Mutations in a minibinder against endoribonuclease YbeY

A phenylalanine on a strand of endoribonuclease YbeY, from Lactobacillus johnsonii, marks a hydrophobic site bordered by a lysine-bearing helix and acidic loops. All structures and effects described here come from computation, not measurement.

Target sequence: MNNLDISFNDEVNFLKDSDKDWITWISNLLLSAKKEIHKENTQEMSINFVSSKKIHEINKKYRGKDRPTDVISFAIEDGLDEDFISAFSDDPDFVEDIGDLFLCPEVIKRHSVEYETGFNREFGYTLVHGYLHLNGYDHIEDDEAKVMFGIQGKVLREYGLPLHPDQENHGKQIH

Starting binder, 65 residues: PPTVEELAAMLPEIEAEAERRIREVLEEDPGNTDEAIDIRFEGRLEQIAVLREVQRVAKEEAARQ

Folding the sequences together gives this model.
């Protein structure tokens, strides 16, 4: 019944230190995103919660960026043509490994305060944004950005996490 | 030269080797998550390279049609 298989690795006790069932919350959110992009095959991915120091080290070593960030997405299908990816995705028995998300709850919390979005909204945005990147969506060009942000907005709104107009202009300091 | 099928078969092998190496590292020292992450990333970079080669070979085969 669940066709998104998420492996969780938690170096910072984010999942354990909360009364909230984050695993279920994250899984349901990303299944909604998967449905919105019409991915009907089984996908696998990992979500890794790390410290600010660790995500800085990963960012520097593997992305060449000497700064911490709230999320790093490591898409295994990066650089592949959409038609080629679709050929694999059309096989209902094919389990597609789309890659990994590394999330820093400390940085996400800080950004949620700075942007006045609340933690759930900021965390949900970060998760959906990273998931879409794993599926090959990008926001470098204007038409790509419109599609990607449209999907994000719809998914978050339907999950009870709408983006208010006053909050849309808060920083693009992540990536 | 390897075929599309031969290249694609490498993807699960790369994953299995990375998982094996990670398991060994964490069995020796469960706190050594730094090395485990490095092994995972190295395996992912290898899979990305293989998958891009699969696409290149597949496009060459289609162009000869």
């Amino acid at each position: 019944m669940n066709n998104l298989d998420i492996s969780f690795n938690d170096e910072v006790n984010f999942l354990k230190d909360s009364d909230k069932d984050w695993i279920t919350w994250i899984s349901n959110l990303l299944l909604s995103a998967k449905k919105e992009i019409h991915k009907e095959n089984t996908q696998e991915m990992s979500i890794n919660f790390v410290s600010s120091k660790k995500i800085h080290e990963i960012n520097k070593k593997y992305r060449g960026k000497d700064r911490p960030t709230d999320v790093i997405s490591f898409a295994i299908e990066d650089g592949l043509d959409e038609d080629f990816i679709s050929a694999f995705s059309d096989d209902p028995d094919f389990v597609e490994d789309i890659g990994d998300l590394f999330l820093c709850p400390e940085v996400i919390k800080r950004h949620s305060v700075e942007y006045e979005t609340g933690f759930n909204r900021e965390f949900g945005y970060t998760l959906v944004h990273g998931y879409l990147h794993l599926n090959g969506y990008d926001h470098i060009e204007d038409d790509e950005a419109k599609v990607m942000f449209g999907i994000q907005g719809k998914v978050l709104r339907e999950y009870g996490l709408p983006l208010h107009p006053d909050q849309e202009n808060h920083g693009k300091q992540i990536h | 030269p390897p075929t599309v099928e031969e290249l694609a078969a490498m993807l699960p092998e790369i994953e299995a080797e990375a998982e094996r190496r990670i398991r060994e590292v964490l069995e020796e020292d469960p706190g050594n998550t730094d090395e485990a992450i490095d092994i995972r990333f190295e395996g992912r970079l290898e899979q990305i390279a293989v998958l891009r080669e699969v696409q290149r070979v597949a496009k060459e085969e289609a162009a000869r049609q």

That phenylalanine, target Phe74, meets Phe41, Arg44, Leu45 and Ile48 of the binder's second helix. Mutations lie in this helix unless stated otherwise. Each candidate is built from and compared with the current lead, initially the starting binder.

1. By the model's reckoning, the E15K+L45M candidate binds about as well as the current lead. In the first helix, Lys15 turns repulsion from target Glu44 and Asp97 into salt bridges, while Met45 loses most of leucine's contact with target Phe74. The effects may cancel or both be small. Neither mutation is kept.

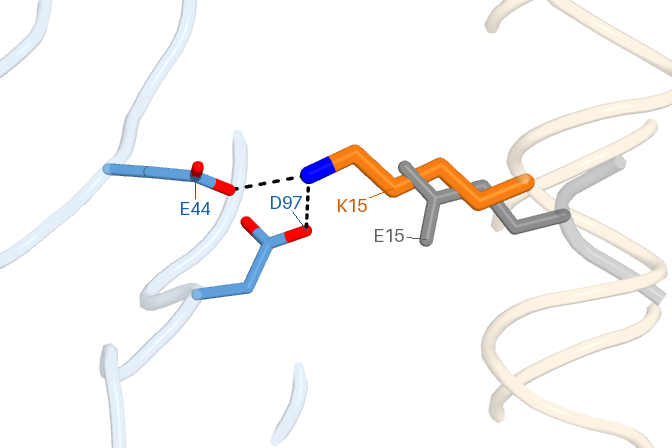
E15K beside target Glu44 and Asp97, with the old side chain gray, the new one orange and target residues blue. Dashes in these pictures mark polar contacts in a single prediction; the text follows the consensus of the predictions, so the two can differ.

2. With T33S+G43S, the predicted interaction is essentially undisturbed. Binder Ser33 retains threonine's hydrogen bond and packing with target Glu11, suggesting that the methyl group is dispensable, and position 43 has no consistent target contact before or after. The current lead stands.

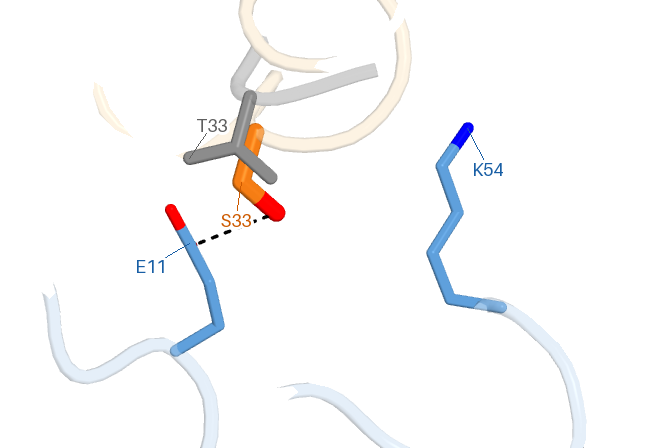
T33S with target Glu11 and Lys54.

3. In the predictions, R44H+Q55Y appears to compromise binding severely. Binder Arg44 ordinarily forms salt bridges with target Asp97 and Asp100, while binder Gln55 lies against target Leu80, Asp81 and Phe84 and hydrogen-bonds to the Asp81 backbone. A short, mostly neutral histidine and a bulky tyrosine may be poor substitutes, but the candidate cannot be placed reliably and is dropped.

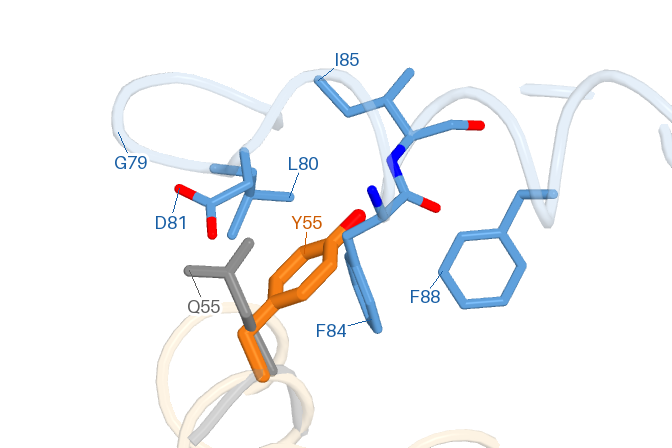
Q55Y laid onto the earlier pose, near target Leu80, Asp81 and Phe84.

4. Binding is modelled for R40Y+R52Q, and the result is a large gain over the current lead. Where binder Arg40 only grazes the target, Tyr40 hydrogen-bonds to target Asp100 and rests against it and Phe102. Binder Gln52 gives up arginine's salt bridge and backbone hydrogen bond to target Asp78, so the tyrosine is the likelier, though unproven, source of the gain. Both mutations are carried forward.

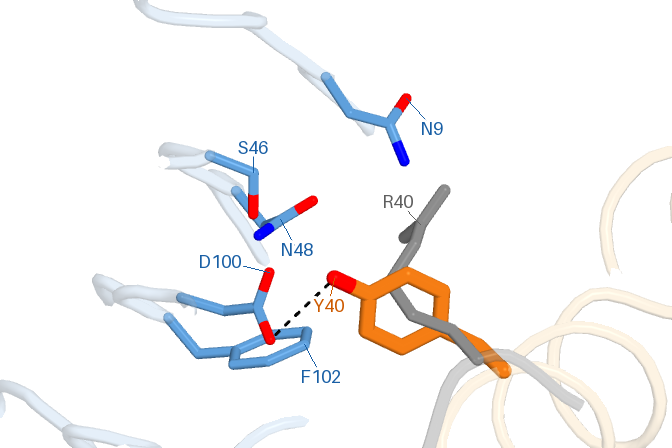
R40Y among target Asn9, Ser46, Asn48, Asp100 and Phe102.

5. Carrying D38F+Q55M, the binder is greatly impaired in predicted binding. In the current lead, Asp38 forms a salt bridge with target Lys61 and a hydrogen bond with target Tyr62. Phenylalanine can make neither, and methionine lacks the amide with which Gln55 engages the target backbone. No dependable binding geometry emerges, and the pair is discarded.

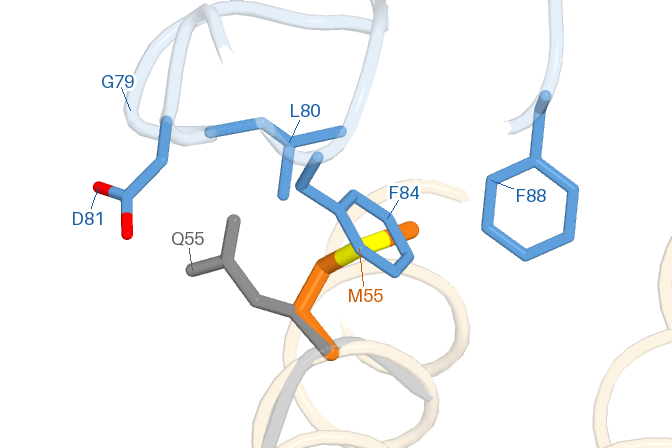
Q55M laid onto the earlier pose, near target Gly79, Leu80, Asp81 and Phe84.

6. The model rates F41N+R44K a far weaker binder than the current lead. Binder Phe41 normally covers target Ile58, Tyr62, Phe74 and Phe102, a patch unlikely to suit a small polar asparagine. Lys44 keeps the charge but lacks arginine's broad guanidinium group for spanning target Asp97 and Asp100. With the pose uncertain, either change may be responsible, and neither is kept.

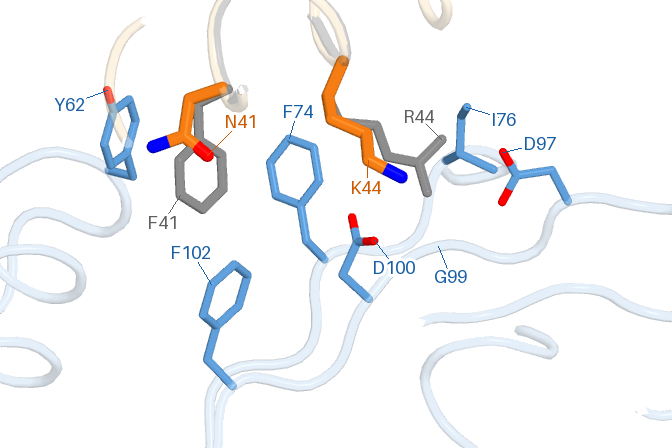
F41N+R44K laid onto the earlier pose, with target Tyr62, Phe74, Asp97, Asp100 and Phe102.

7. Owing to R44E+I48T, the computed interaction is badly undermined. Glu44 would face target Asp97 and Asp100 with a like charge, and Thr48 would offer less hydrophobic surface than isoleucine to target Phe74 and Ile76. Both explanations are inferences, since the model cannot settle on a placement. The candidate is rejected.

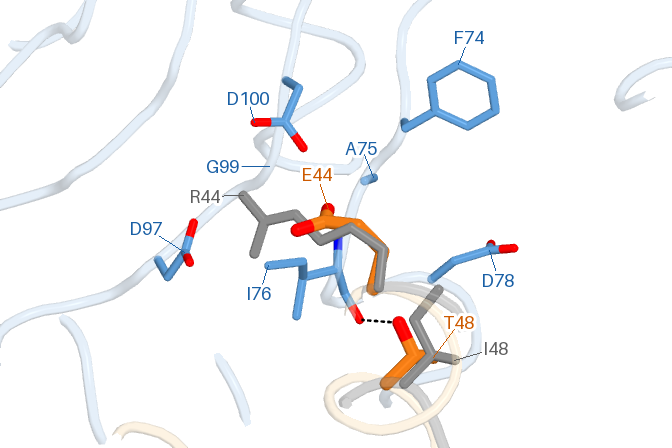
R44E+I48T with target Phe74, Ile76, Asp97 and Asp100.

8. As modelled, D38Y+V54I appears to weaken binding. Binder Tyr38 leans on target Lys61 and Tyr62 but forfeits aspartate's salt bridge and hydrogen bond, while Ile54 meets target Phe84 as valine does. Packing at position 38 seems a poor exchange for polar bonds, and the current lead remains.

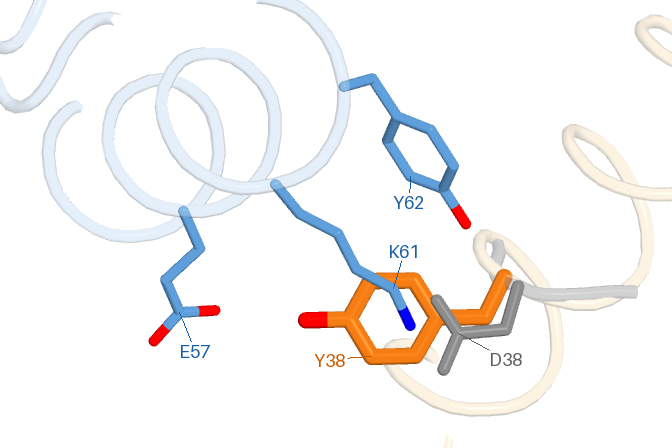
D38Y beside target Glu57, Lys61 and Tyr62.

9. For D38Q+Q55M, the binding prediction is a large loss relative to the current lead. Gln38 is polar but offers target Lys61 no opposite charge, and Met55 again removes the amide that bonds to the backbone of target Asp81. There is no trustworthy pose to help separate these effects, and the pair is set aside.

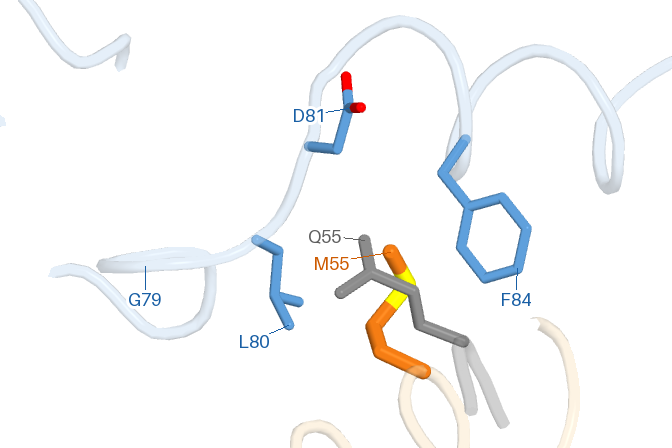
Q55M with target Gly79, Leu80, Asp81 and Phe84.

10. Bearing D38A+A58I, the binder is expected to bind less well than the current lead. Ala38 scarcely reaches target Lys61 and Tyr62, and Ile58, despite its added bulk, only brushes target Phe84, as alanine does. The lost polar bonds apparently go uncompensated. Neither mutation is retained.

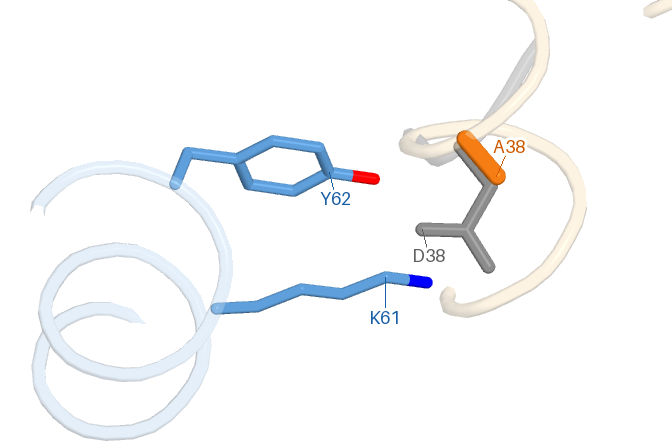
D38A beside target Lys61 and Tyr62.

11. By the model's estimate, Q52F+V54M is a stronger binder than the current lead. Phe52 packs against target Gly79 and Leu80, in a loop that glutamine hardly touches. Met54 maintains contact with target Phe84, which binder Ala58 now also meets. Broader nonpolar coverage may outweigh the lost contact between binder Gln47 and target Ile76. This candidate becomes the current lead.

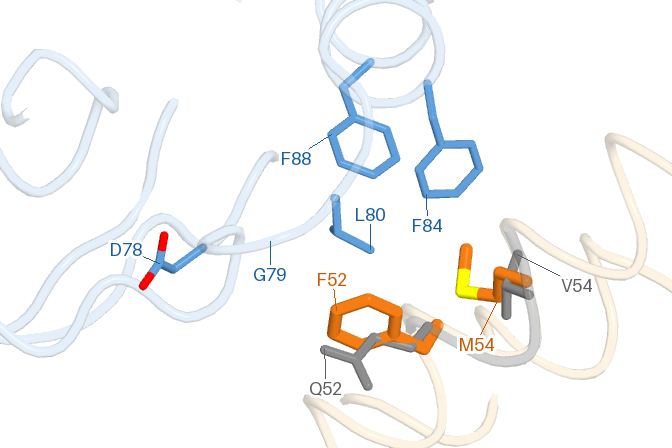
Q52F+V54M with target Gly79, Leu80 and Phe84.

12. With D34Y+D38I, the predicted interaction is sharply weakened. The binder's aspartates pair with target Lys54 and Lys61, respectively, and uncharged replacements cannot sustain those salt bridges. Losing charge complementarity with this target helix may explain why no reliable complex is obtained. The candidate is dropped.

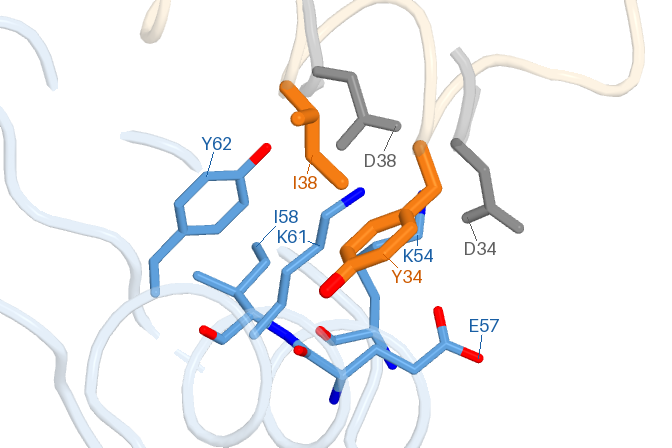
D34Y+D38I laid onto the earlier pose, near target Lys54, Glu57, Lys61 and Tyr62.

13. According to the computation, R44Y+Q55S appears to damage binding heavily. Tyrosine cannot reproduce arginine's salt bridges to target Asp97 and Asp100, and serine is probably too short for glutamine's contacts with target Leu80, Asp81 and Phe84. The binder's placement is unresolved, and the current lead stands.

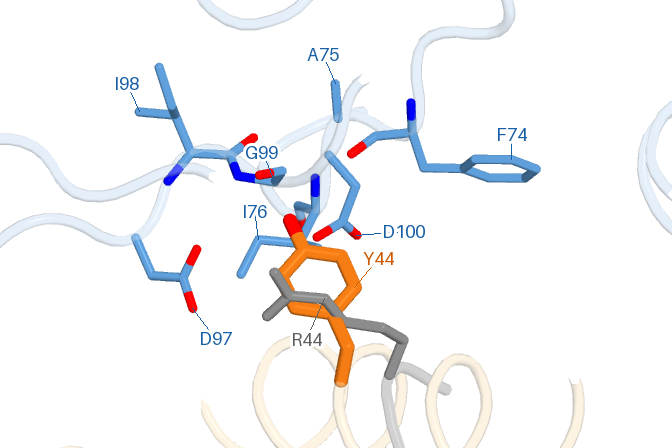
R44Y laid onto the earlier pose, near target Ile76, Asp97 and Asp100.

14. Binding is computed for I37V+F41Y, and the result is a steep loss. Binder Ile37 and Phe41 share target Ile58 and Phe102 in the current lead. Valine would trim this packing, and tyrosine might bury a hydroxyl without a partner, although the uncertain pose leaves the cause open. Both mutations are discarded.

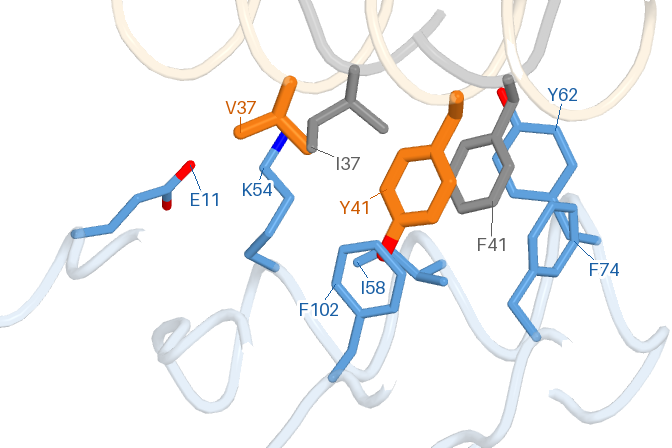
I37V+F41Y with target Ile58, Tyr62, Phe74 and Phe102.

15. Carrying F41I+F52S, the binder is improved in predicted binding. Ile41 keeps phenylalanine's contacts with target Ile58, Tyr62, Phe74 and Phe102, so a ring seems unnecessary, while Ser52 largely withdraws from target Gly79 and Leu80. Target Lys54 trades its salt bridge with binder Asp34 for a bond to that residue's backbone and gains packing from binder Ile37. These contacts do not clearly explain the gain. Both mutations are carried forward.

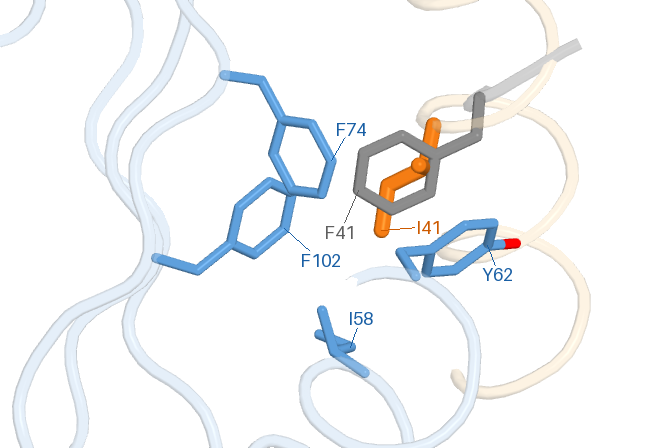
F41I among target Ile58, Tyr62, Phe74 and Phe102.

16. The model judges L45F+Q55Y a much weaker binder than the current lead. Phe45 meets target Tyr62 and Phe74 as leucine does, but Tyr55 leaves target Leu80 and Asp81 for Ile76, Gly79 and the Asp97 backbone, retaining Phe84. The pose shifts, perhaps to accommodate the larger rings, and binder Ile37 and Tyr40 lose packing with target Phe102 and Asp100, respectively. The pair is rejected.

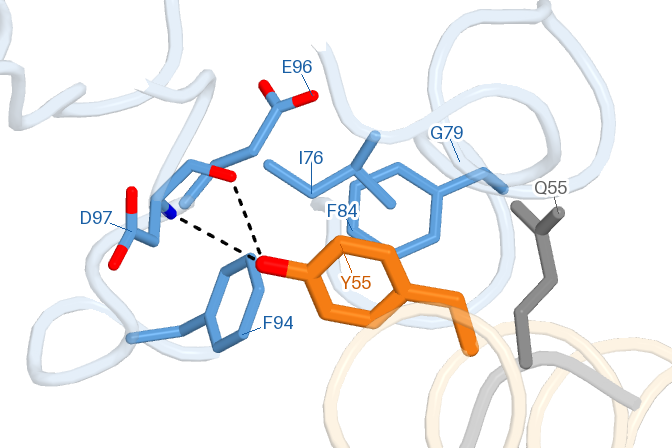
Q55Y, with the old binder laid onto the new pose, near target Ile76, Gly79, Phe84 and Asp97.

17. Through D34S+S52Q, the modelled interaction is reinforced. Ser34 removes a negative charge near target Glu57 and adds a side-chain hydrogen bond to target Lys54. Gln52 reaches the backbone of target Asp78 with a hydrogen bond that serine does not make, and binder Ile48 gains contact with target Ala75. Either mutation could contribute, and both are kept.

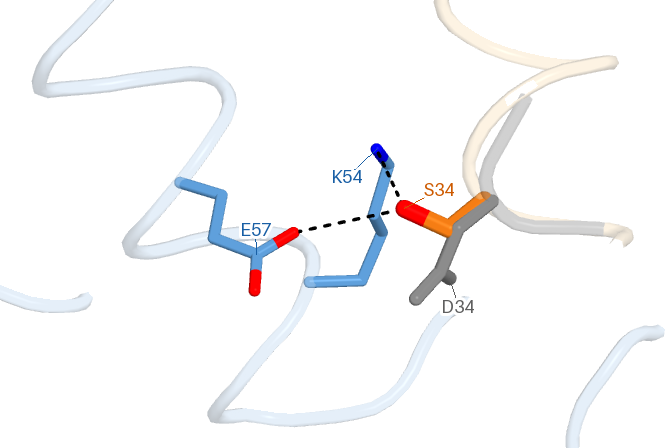
D34S beside target Lys54 and Glu57.

Candidate 17 is the best design overall. It differs from the start by D34S+R40Y+F41I+R52Q+V54M and is predicted to bind far better, with a confidently modelled interface.

Final sequence: PPTVEELAAMLPEIEAEAERRIREVLEEDPGNTSEAIDIYIEGRLEQIAVLQEMQRVAKEEAARQ

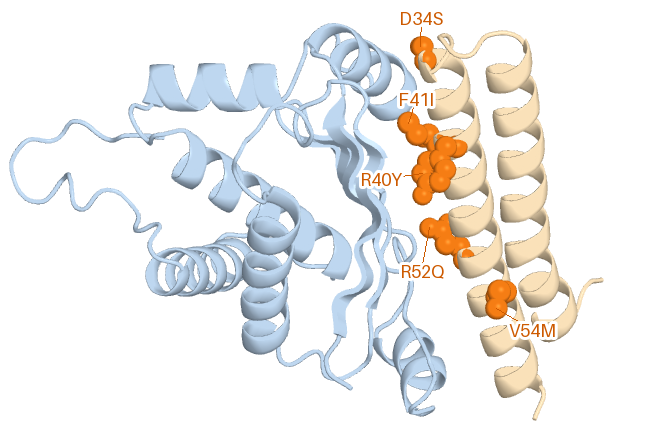
The final complex, with the target pale blue, the binder pale orange and side chains that differ from the start as orange spheres.

The predictions favor a binder helix with a hydrophobic face held between polar contacts. Binder Ile37, Ile41, Leu45 and Ile48 cover the target surface around Phe74 and Phe102, and binder Leu51 and Met54 extend this face to target Leu80 and Phe84. Position 41 accepts isoleucine or phenylalanine, whereas candidates with a polar group there fare poorly. Tyrosine appears to suit position 40, combining a hydrogen bond to target Asp100 with packing against Phe102.

Among the binder's polar residues, the predictions favor Arg44 facing target Asp97 and Asp100, Asp38 near the target's helical lysines (Lys54 in the final complex), and Gln55 bonded to the target backbone at Gly79 and Asp81. Every candidate replacing one of these is predicted to bind worse, although each also carries a second mutation. Small, neutral serine fits position 34 beside target Lys54 and Glu57, while position 52 tolerates varied side chains. The changes to avoid, on this evidence, are removing the charge at 38, adding polarity at 41, and replacing arginine at 44 or glutamine at 55.